Scientist: The site on this GtrA family protein from Synechococcus sp. CBW1107 is a long, greasy helical surface with arginines and lysines clustered at one end. How does a minibinder cover the hydrocarbon while accommodating those charges?

The target sequence is: MPWFGFGEIRRFLLGGSLNTIIGSASIAVLQMISNNLLVSNVGGYIIGSISGYAIHSTYTFKTPRSKSTAKNYALIIGISYFVNLGALYSAYAMTGKALLSQAIAMGAYITVSFLLQARFAFPVNLRKSPKP

The starting binder is: ELEKLLELLKEIIEAVESGDPKKAASLQFAANGEFTPFMRKKGKIMLEVYEADDDDEEKEELREEIEEEDEEEMFEIMEMFLEVLAAAIKQLKK

Backbone model:
Amino acid sequence: MPWFGFGEIRRFLLGGSLNTIIGSASIAVLQMISNNLLVSNVGGYIIGSISGYAIHSTYTFKTPRSKSTAKNYALIIGISYFVNLGALYSAYAMTGKALLSQAIAMGAYITVSFLLQARFAFPVNLRKSPKP
Amino acid sequence: ELEKLLELLKEIIEAVESGDPKKAASLQFAANGEFTPFMRKKGKIMLEVYEADDDDEEKEELREEIEEEDEEEMFEIMEMFLEVLAAAIKQLKK
Repeated sequence: MPWFGFGEIRRFLLGGSLNTIIGSASIAVLQMISNNLLVSNVGGYIIGSISGYAIHSTYTFKTPRSKSTAKNYALIIGISYFVNLGALYSAYAMTGKALLSQAIAMGAYITVSFLLQARFAFPVNLRKSPKP
Repeated sequence: ELEKLLELLKEIIEAVESGDPKKAASLQFAANGEFTPFMRKKGKIMLEVYEADDDDEEKEELREEIEEEDEEEMFEIMEMFLEVLAAAIKQLKK
């Protein structure tokens, strides 16, 4: 019935925070060695996607790992990235404030990625936890 | 294993603070590689704990203990990665 409960939201926020920090640390270390923003960001994003799948499949949604869940996760992260870009552009066009626009874009990314993951990557019928 | 992962993260912090980015990067790849076995162990525990979901009060208490342990471990890992990030940012500002 519901795609998620309070437990999934709480675990998503904690697991997501860890994943963001892993990705950011990876970007920073890669920037130190490469001195190249493209290399560091791409590398950090790849590392963050791998760790994000591990965290969200196991901890957040308690779903066994599979090729199907991994493929859908990758697709959802890609879609959520474009949502982030769209929200950033729109918010900046409307407000002219870069920091506010990035906050709005981050909120849109988090919301869309969570809803899509809960619905399509790790649907309730695959989870080992009690159904919400 | 959590202890091996935390030790690698400590070595990354030391390498970053000493200004050895090649060592820090190689240790970071090793630490990221240890994260996968750590998560595989948690997946095994998940399968064992939740496949016996028959509303036994003792099993519910076990699930709560495991979730608390998972959160404690995630906070420890997060703190160490934050230290890596902080050290790396400090070096990049030079």

Colleague: It lays its second and third helices along that surface, with support from the first helix and a loop. All the structures and binding effects here come from computation rather than measurement. Each variant is compared with the baseline, the best design up to that point.

Scientist: What happens with binder Tyr50 to Glu?

Colleague: It ranks far lower. The loop tyrosine rests against the target's Lys62, Lys128, Ser129 and Pro130, and with glutamate no reliable binding pose emerges. An acid looks suitable beside lysines, but it probably cannot replace the ring's broad surface.

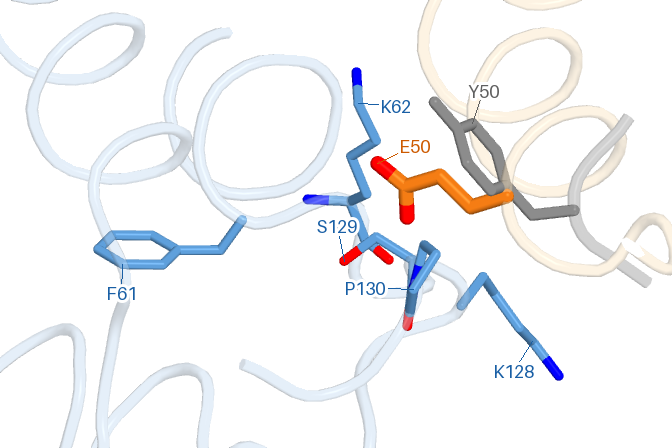
Tyr50 to Glu, overlaid on the earlier pose near target Lys62, Lys128 and Pro130, with the old side chain gray, the new one orange and target residues blue. These views use one predicted model apiece and draw its polar contacts as dashes; the text goes by what most predictions agree on, which may be fewer bonds.

Scientist: And Glu67 to Leu, in the binder's third helix?

Colleague: That is predicted to diminish binding sharply. Glu67 forms a salt bridge with target Arg11, which leucine cannot do, and the model no longer places the binder with confidence.

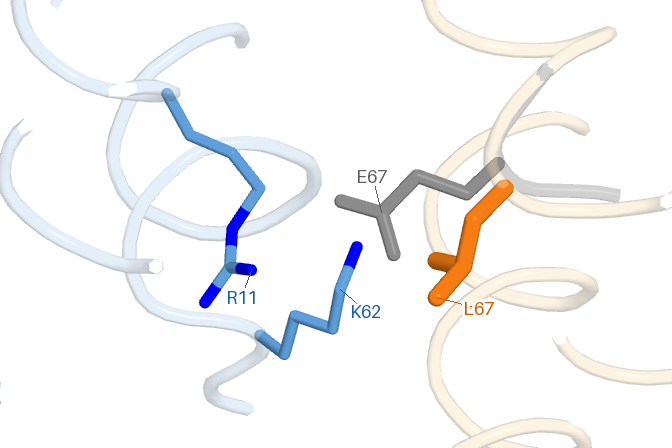
Glu67 to Leu, overlaid on the earlier pose near target Arg11 and Lys62.

Scientist: What about Leu92 to Trp, at the end of that helix?

Colleague: It underperforms in silico. Leucine nestles against the target's Ala28, Gln31 and Met32, whereas tryptophan only grazes Gln31. Binder Gln28 also loses target Val29. The larger, rigid ring seems a poor fit here.

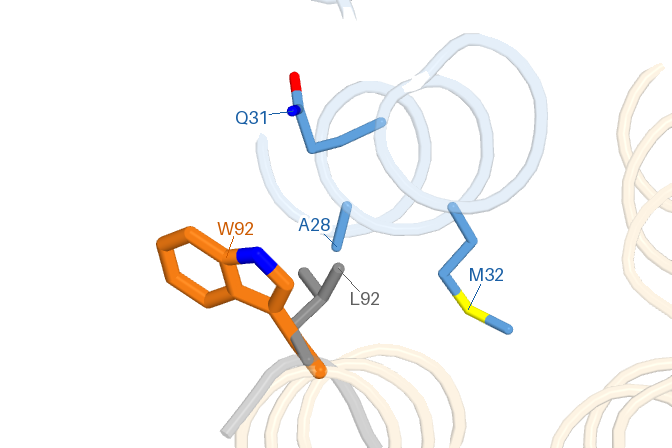
Leu92 to Trp, with target Ala28, Gln31 and Met32.

Scientist: How does Glu67 to Ser fare?

Colleague: It ranks much lower, again without a dependable pose. Serine is polar but short and neutral, so polarity alone apparently cannot stand in for the bridge to target Arg11.

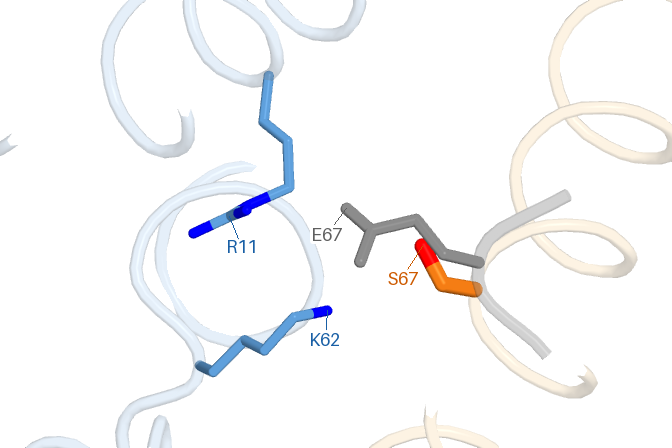
Glu67 to Ser, with target Arg11 and Lys62.

Scientist: Take Met78 to Ile, midway along the third helix.

Colleague: The mutation is computed to be unfavorable. Methionine spans the target's Ser17, Leu18 and Ile21, while isoleucine keeps only Leu18, although binder Met74 picks up target Leu14. Branching near the backbone probably costs reach.

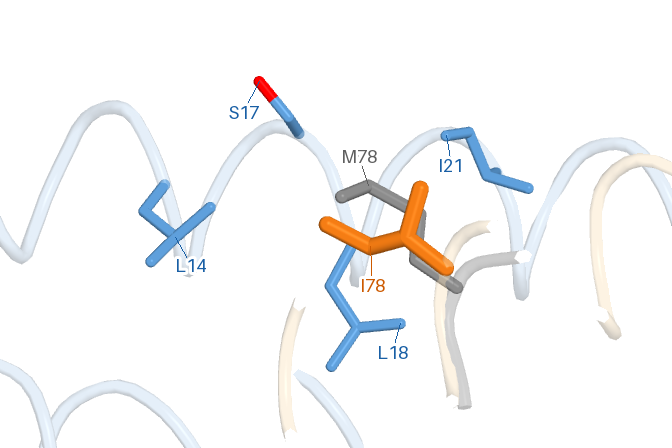
Met78 to Ile, with target Ser17, Leu18 and Ile21.

Scientist: What does Glu71 to Leu do?

Colleague: It ranks lower. The glutamate pairs with target Arg10 and lies against target Leu14 and Tyr59. Leucine gives up the salt bridge and hardly reaches those neighbors, so its greasiness seems to buy nothing.

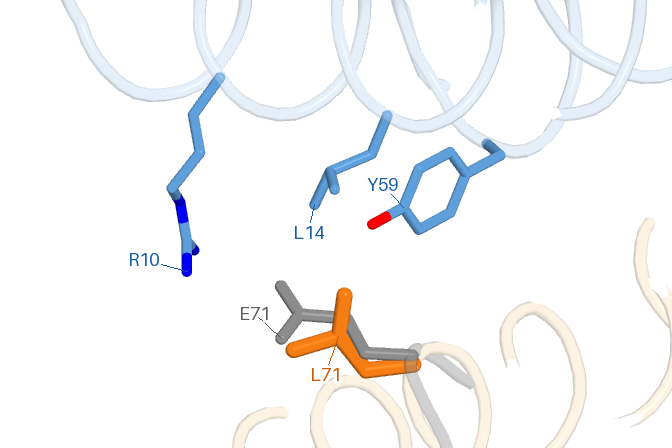
Glu71 to Leu, with target Arg10, Leu14 and Tyr59.

Scientist: Suppose Lys42 to Asp comes together with Glu67 to Thr.

Colleague: The pair underperforms badly in silico. Binder Lys42 only brushes target Thr58, Glu67 holds the bridge to target Arg11, and the variant has no trustworthy pose. Losing that acid fits the earlier results, but the two effects cannot be separated.

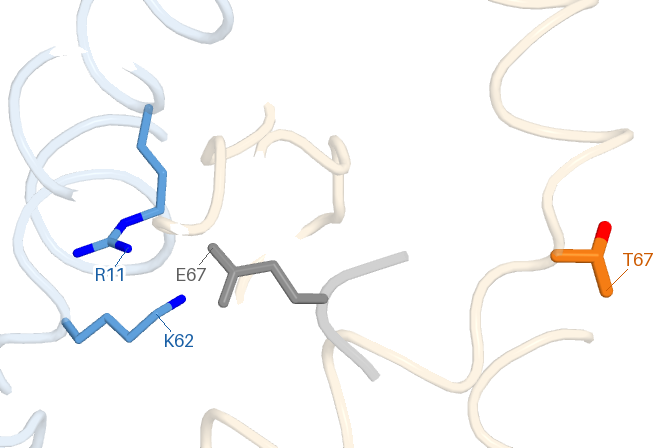
Glu67 to Thr, overlaid on the earlier pose near target Arg11 and Lys62.

Scientist: And Gln91 to Ala, near the binder's C-terminus?

Colleague: The ranking is essentially unchanged, so the baseline stays. Both residues touch target Met32, which suggests that the amide adds little.

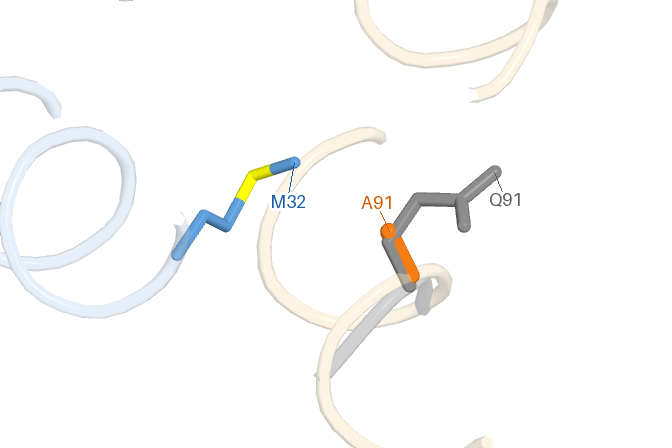
Gln91 to Ala, with target Met32.

Scientist: In the binder's second helix, what about Ala24 to Met?

Colleague: A steep drop in binding is predicted. The alanine just skims target Val29, and with methionine the binder's placement becomes uncertain. There may be no room for a long side chain, though the contacts don't establish that.

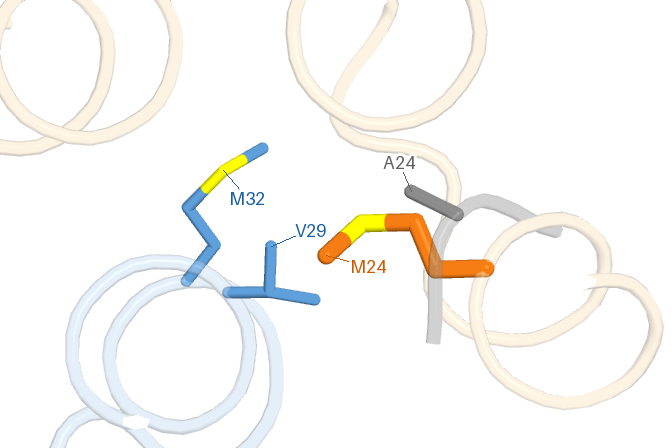
Ala24 to Met, overlaid on the earlier pose near target Val29 and Met32.

Scientist: How about Glu71 to Pro?

Colleague: It is computed to be highly unfavorable, and no convincing pose remains. Proline removes the bridge to target Arg10, as leucine does, but also lacks the backbone NH that a helix needs. Distortion of the helix could explain the heavier penalty.

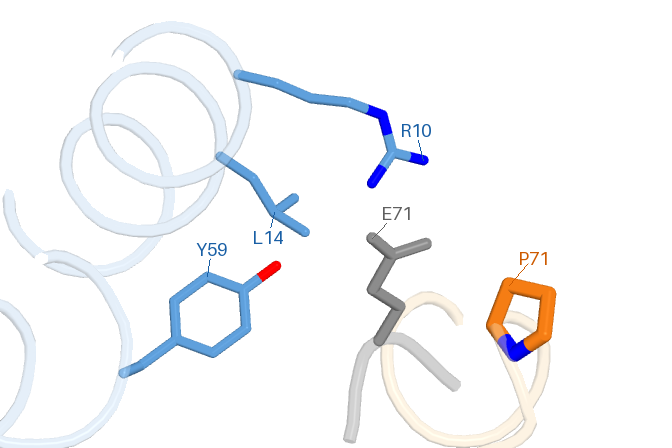
Glu71 to Pro, overlaid on the earlier pose near target Arg10, Leu14 and Tyr59.

Scientist: What comes of Gln28 to Phe, in the second helix?

Colleague: It outperforms the baseline in silico and replaces it. Glutamine hydrogen-bonds to target Ser26 and touches target Val29. Phenylalanine lies across both and reaches target Ala25, which binder Val84 stops contacting. On this mostly nonpolar patch, coverage by a ring appears to be worth more than the hydrogen bond.

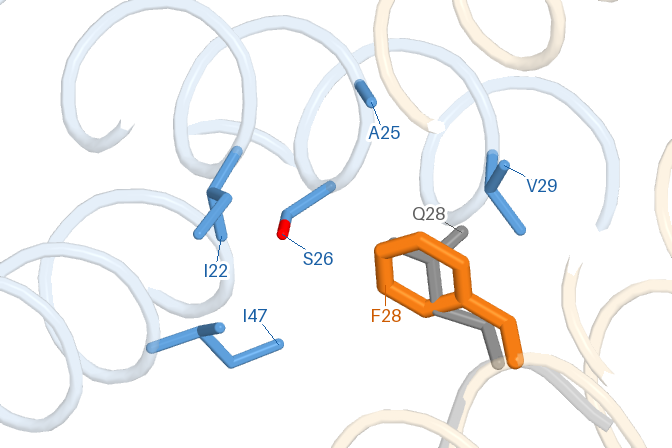
Gln28 to Phe, with target Ala25, Ser26 and Val29.

Scientist: And Met74 to Phe, in the third helix?

Colleague: This is predicted to boost binding, and it joins Phe28 in the baseline. The ring keeps methionine's contacts with the target's Leu14, Leu18 and Tyr59 and adds Gly15. Glycine has no side chain, so it plausibly leaves a hollow for a flat ring. Binder Met46 also gains target Thr58, and binder Glu67 settles against target Arg11.

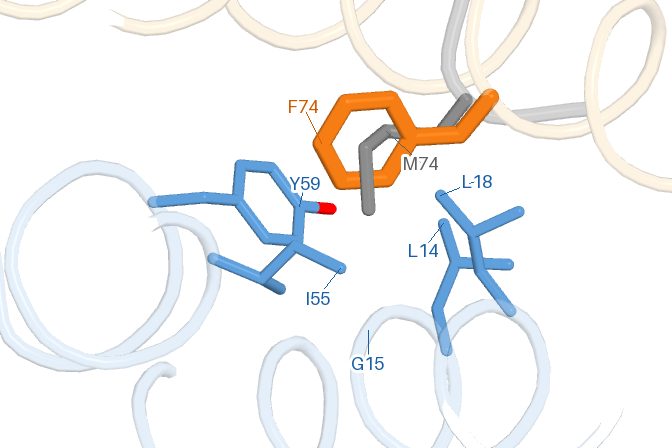
Met74 to Phe, with target Leu14, Gly15, Leu18 and Tyr59.

Scientist: What if Phe35 to Tyr is combined with Phe74 to Ile?

Colleague: Together they rank far lower. Tyr35, in the second helix, keeps the target's Ile22, Ser51 and Ile55, adds Leu18 and hydrogen-bonds to Ser51. Ile74 loses target Gly15. Despite some gains elsewhere, binder Met39 comes away from the target's Ala54, Ile55 and Thr58. Either mutation could be responsible, and a new hydrogen bond evidently guarantees nothing.

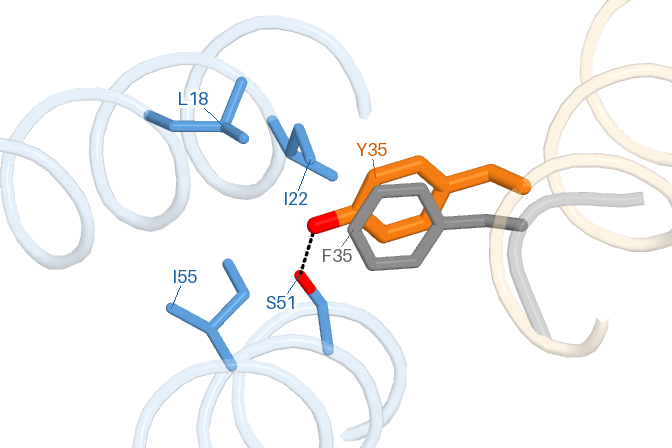
Phe35 to Tyr, with target Leu18, Ile22, Ser51 and Ile55.

Scientist: How does binder Ala88 to Leu compare?

Colleague: It underperforms in silico. Alanine touches target Ala28, and leucine extends to the target's Ala25, Val29 and Met32 as well. Other contacts form too, but binder Val16 loses target Met32, and binder Met39 loses target Ala54 and Thr58. The extra bulk may shift how the whole binder sits.

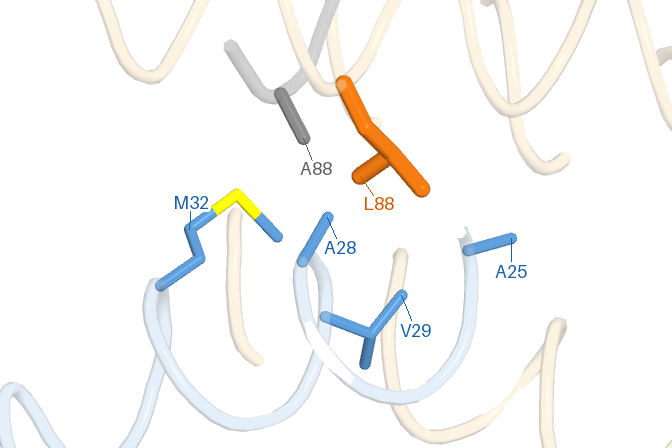
Binder Ala88 to Leu, with target Ala25, Ala28, Val29 and Met32.

Scientist: Back in the loop, what about Tyr50 to Asn?

Colleague: That is computed to be strongly unfavorable. Asparagine trades the ring's packing for a hydrogen bond to the backbone of target Lys128. Binder Met46 also loses target Thr58, and binder Glu67 no longer leans on target Arg11. As with glutamate, a smaller polar group seems unable to replace the aromatic surface.

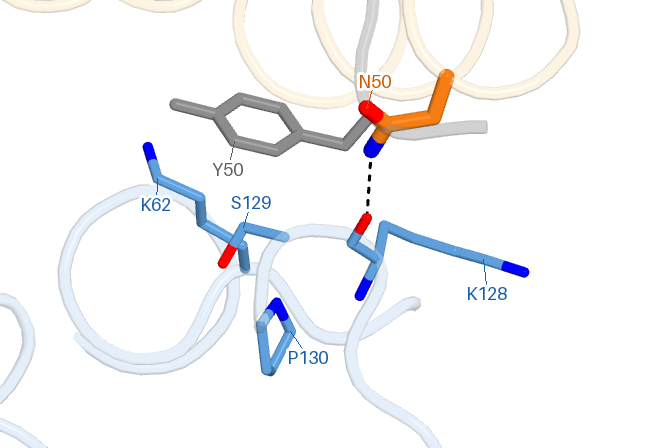
Tyr50 to Asn, with target Lys62, Lys128, Ser129 and Pro130.

Scientist: Consider binder Ala25 to Val along with Thr36 to Glu.

Colleague: The variant ranks higher, and both mutations enter the baseline. Valine keeps alanine's contact with target Ile33 and adds target Val29. Threonine has no steady partner, while Glu36 forms a salt bridge with target Arg65. Nearby contacts reshuffle, with binder Met46 gaining target Pro64 and binder Met39 losing target Ile55. Both mutations suit their surroundings, but neither can be credited alone.

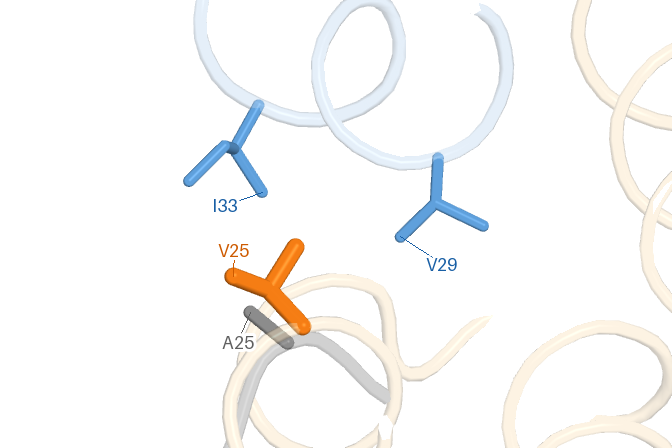
Binder Ala25 to Val, with target Val29 and Ile33.

Scientist: And Ile13 to Thr with Leu85 to Phe?

Colleague: The predicted effect is about neutral, so neither is kept. Binder position 13, in the first helix, has no stable target contact either way. Phe85 retains leucine's contacts with target Ser24 and Ala25 and adds Ala28, with no net benefit for the pair.

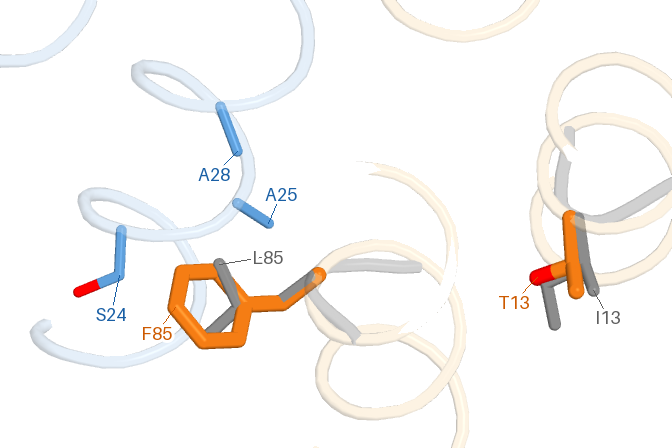
Leu85 to Phe and Ile13 to Thr, with target Ser24, Ala25 and Ala28.

Scientist: What about Met78 to His?

Colleague: It ranks about level with the baseline, which stays. Histidine keeps target Leu18 and Ile21 and hydrogen-bonds to target Ser17, while binder Phe74 and Phe75 lose target Leu14. Unlike isoleucine, it spans the same patch as methionine, which may be why it is tolerated.

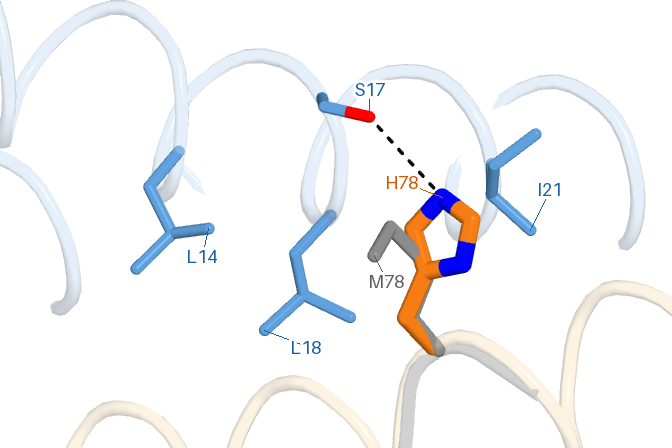
Met78 to His, with target Leu14, Ser17, Leu18 and Ile21.

Scientist: Which design comes out best overall?

Colleague: The one carrying Gln28 to Phe, Met74 to Phe, Ala25 to Val and Thr36 to Glu. It ranks far higher than the start, and its interface is predicted with confidence.

Its sequence is: ELEKLLELLKEIIEAVESGDPKKAVSLFFAANGEFEPFMRKKGKIMLEVYEADDDDEEKEELREEIEEEDEEEFFEIMEMFLEVLAAAIKQLKK

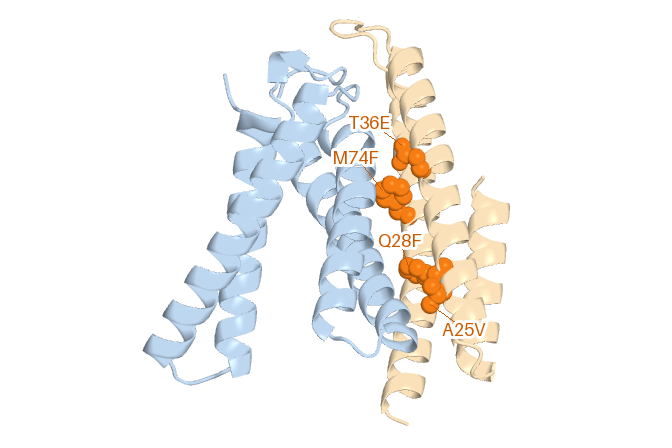
The final complex, with the target pale blue, the binder pale orange and side chains that differ from the start as orange spheres.

Scientist: So what does this target want from a binder?

Colleague: Along its greasy helices, the predictions favor fitted hydrophobic side chains: binder Phe28 over target Ala25, Ser26 and Val29, and binder Phe74 beside target Gly15. Binder Phe35, Met39, Phe81 and Leu85 fill out that face, Leu92 covers its end, and position 78 does best with enough reach to span target Ser17 to Ile21. Against the target's loops, they favor the ring of binder Tyr50.

At the basic end, they favor acids. Binder Glu71 pairs with target Arg10. Binder Glu67, which starts out bridged to target Arg11, finally rests against it while pairing with target Lys62 and hydrogen-bonding to target Tyr59. Binder Glu36, facing target Arg65, is favored in combination with binder Val25, although binder Arg40 leaves a like charge close to that arginine.

The predictions argue against removing the acids at binder positions 67 and 71, putting proline in that helix, swapping Tyr50 for a smaller polar residue, or adding bulk at binder positions 24, 88 and 92.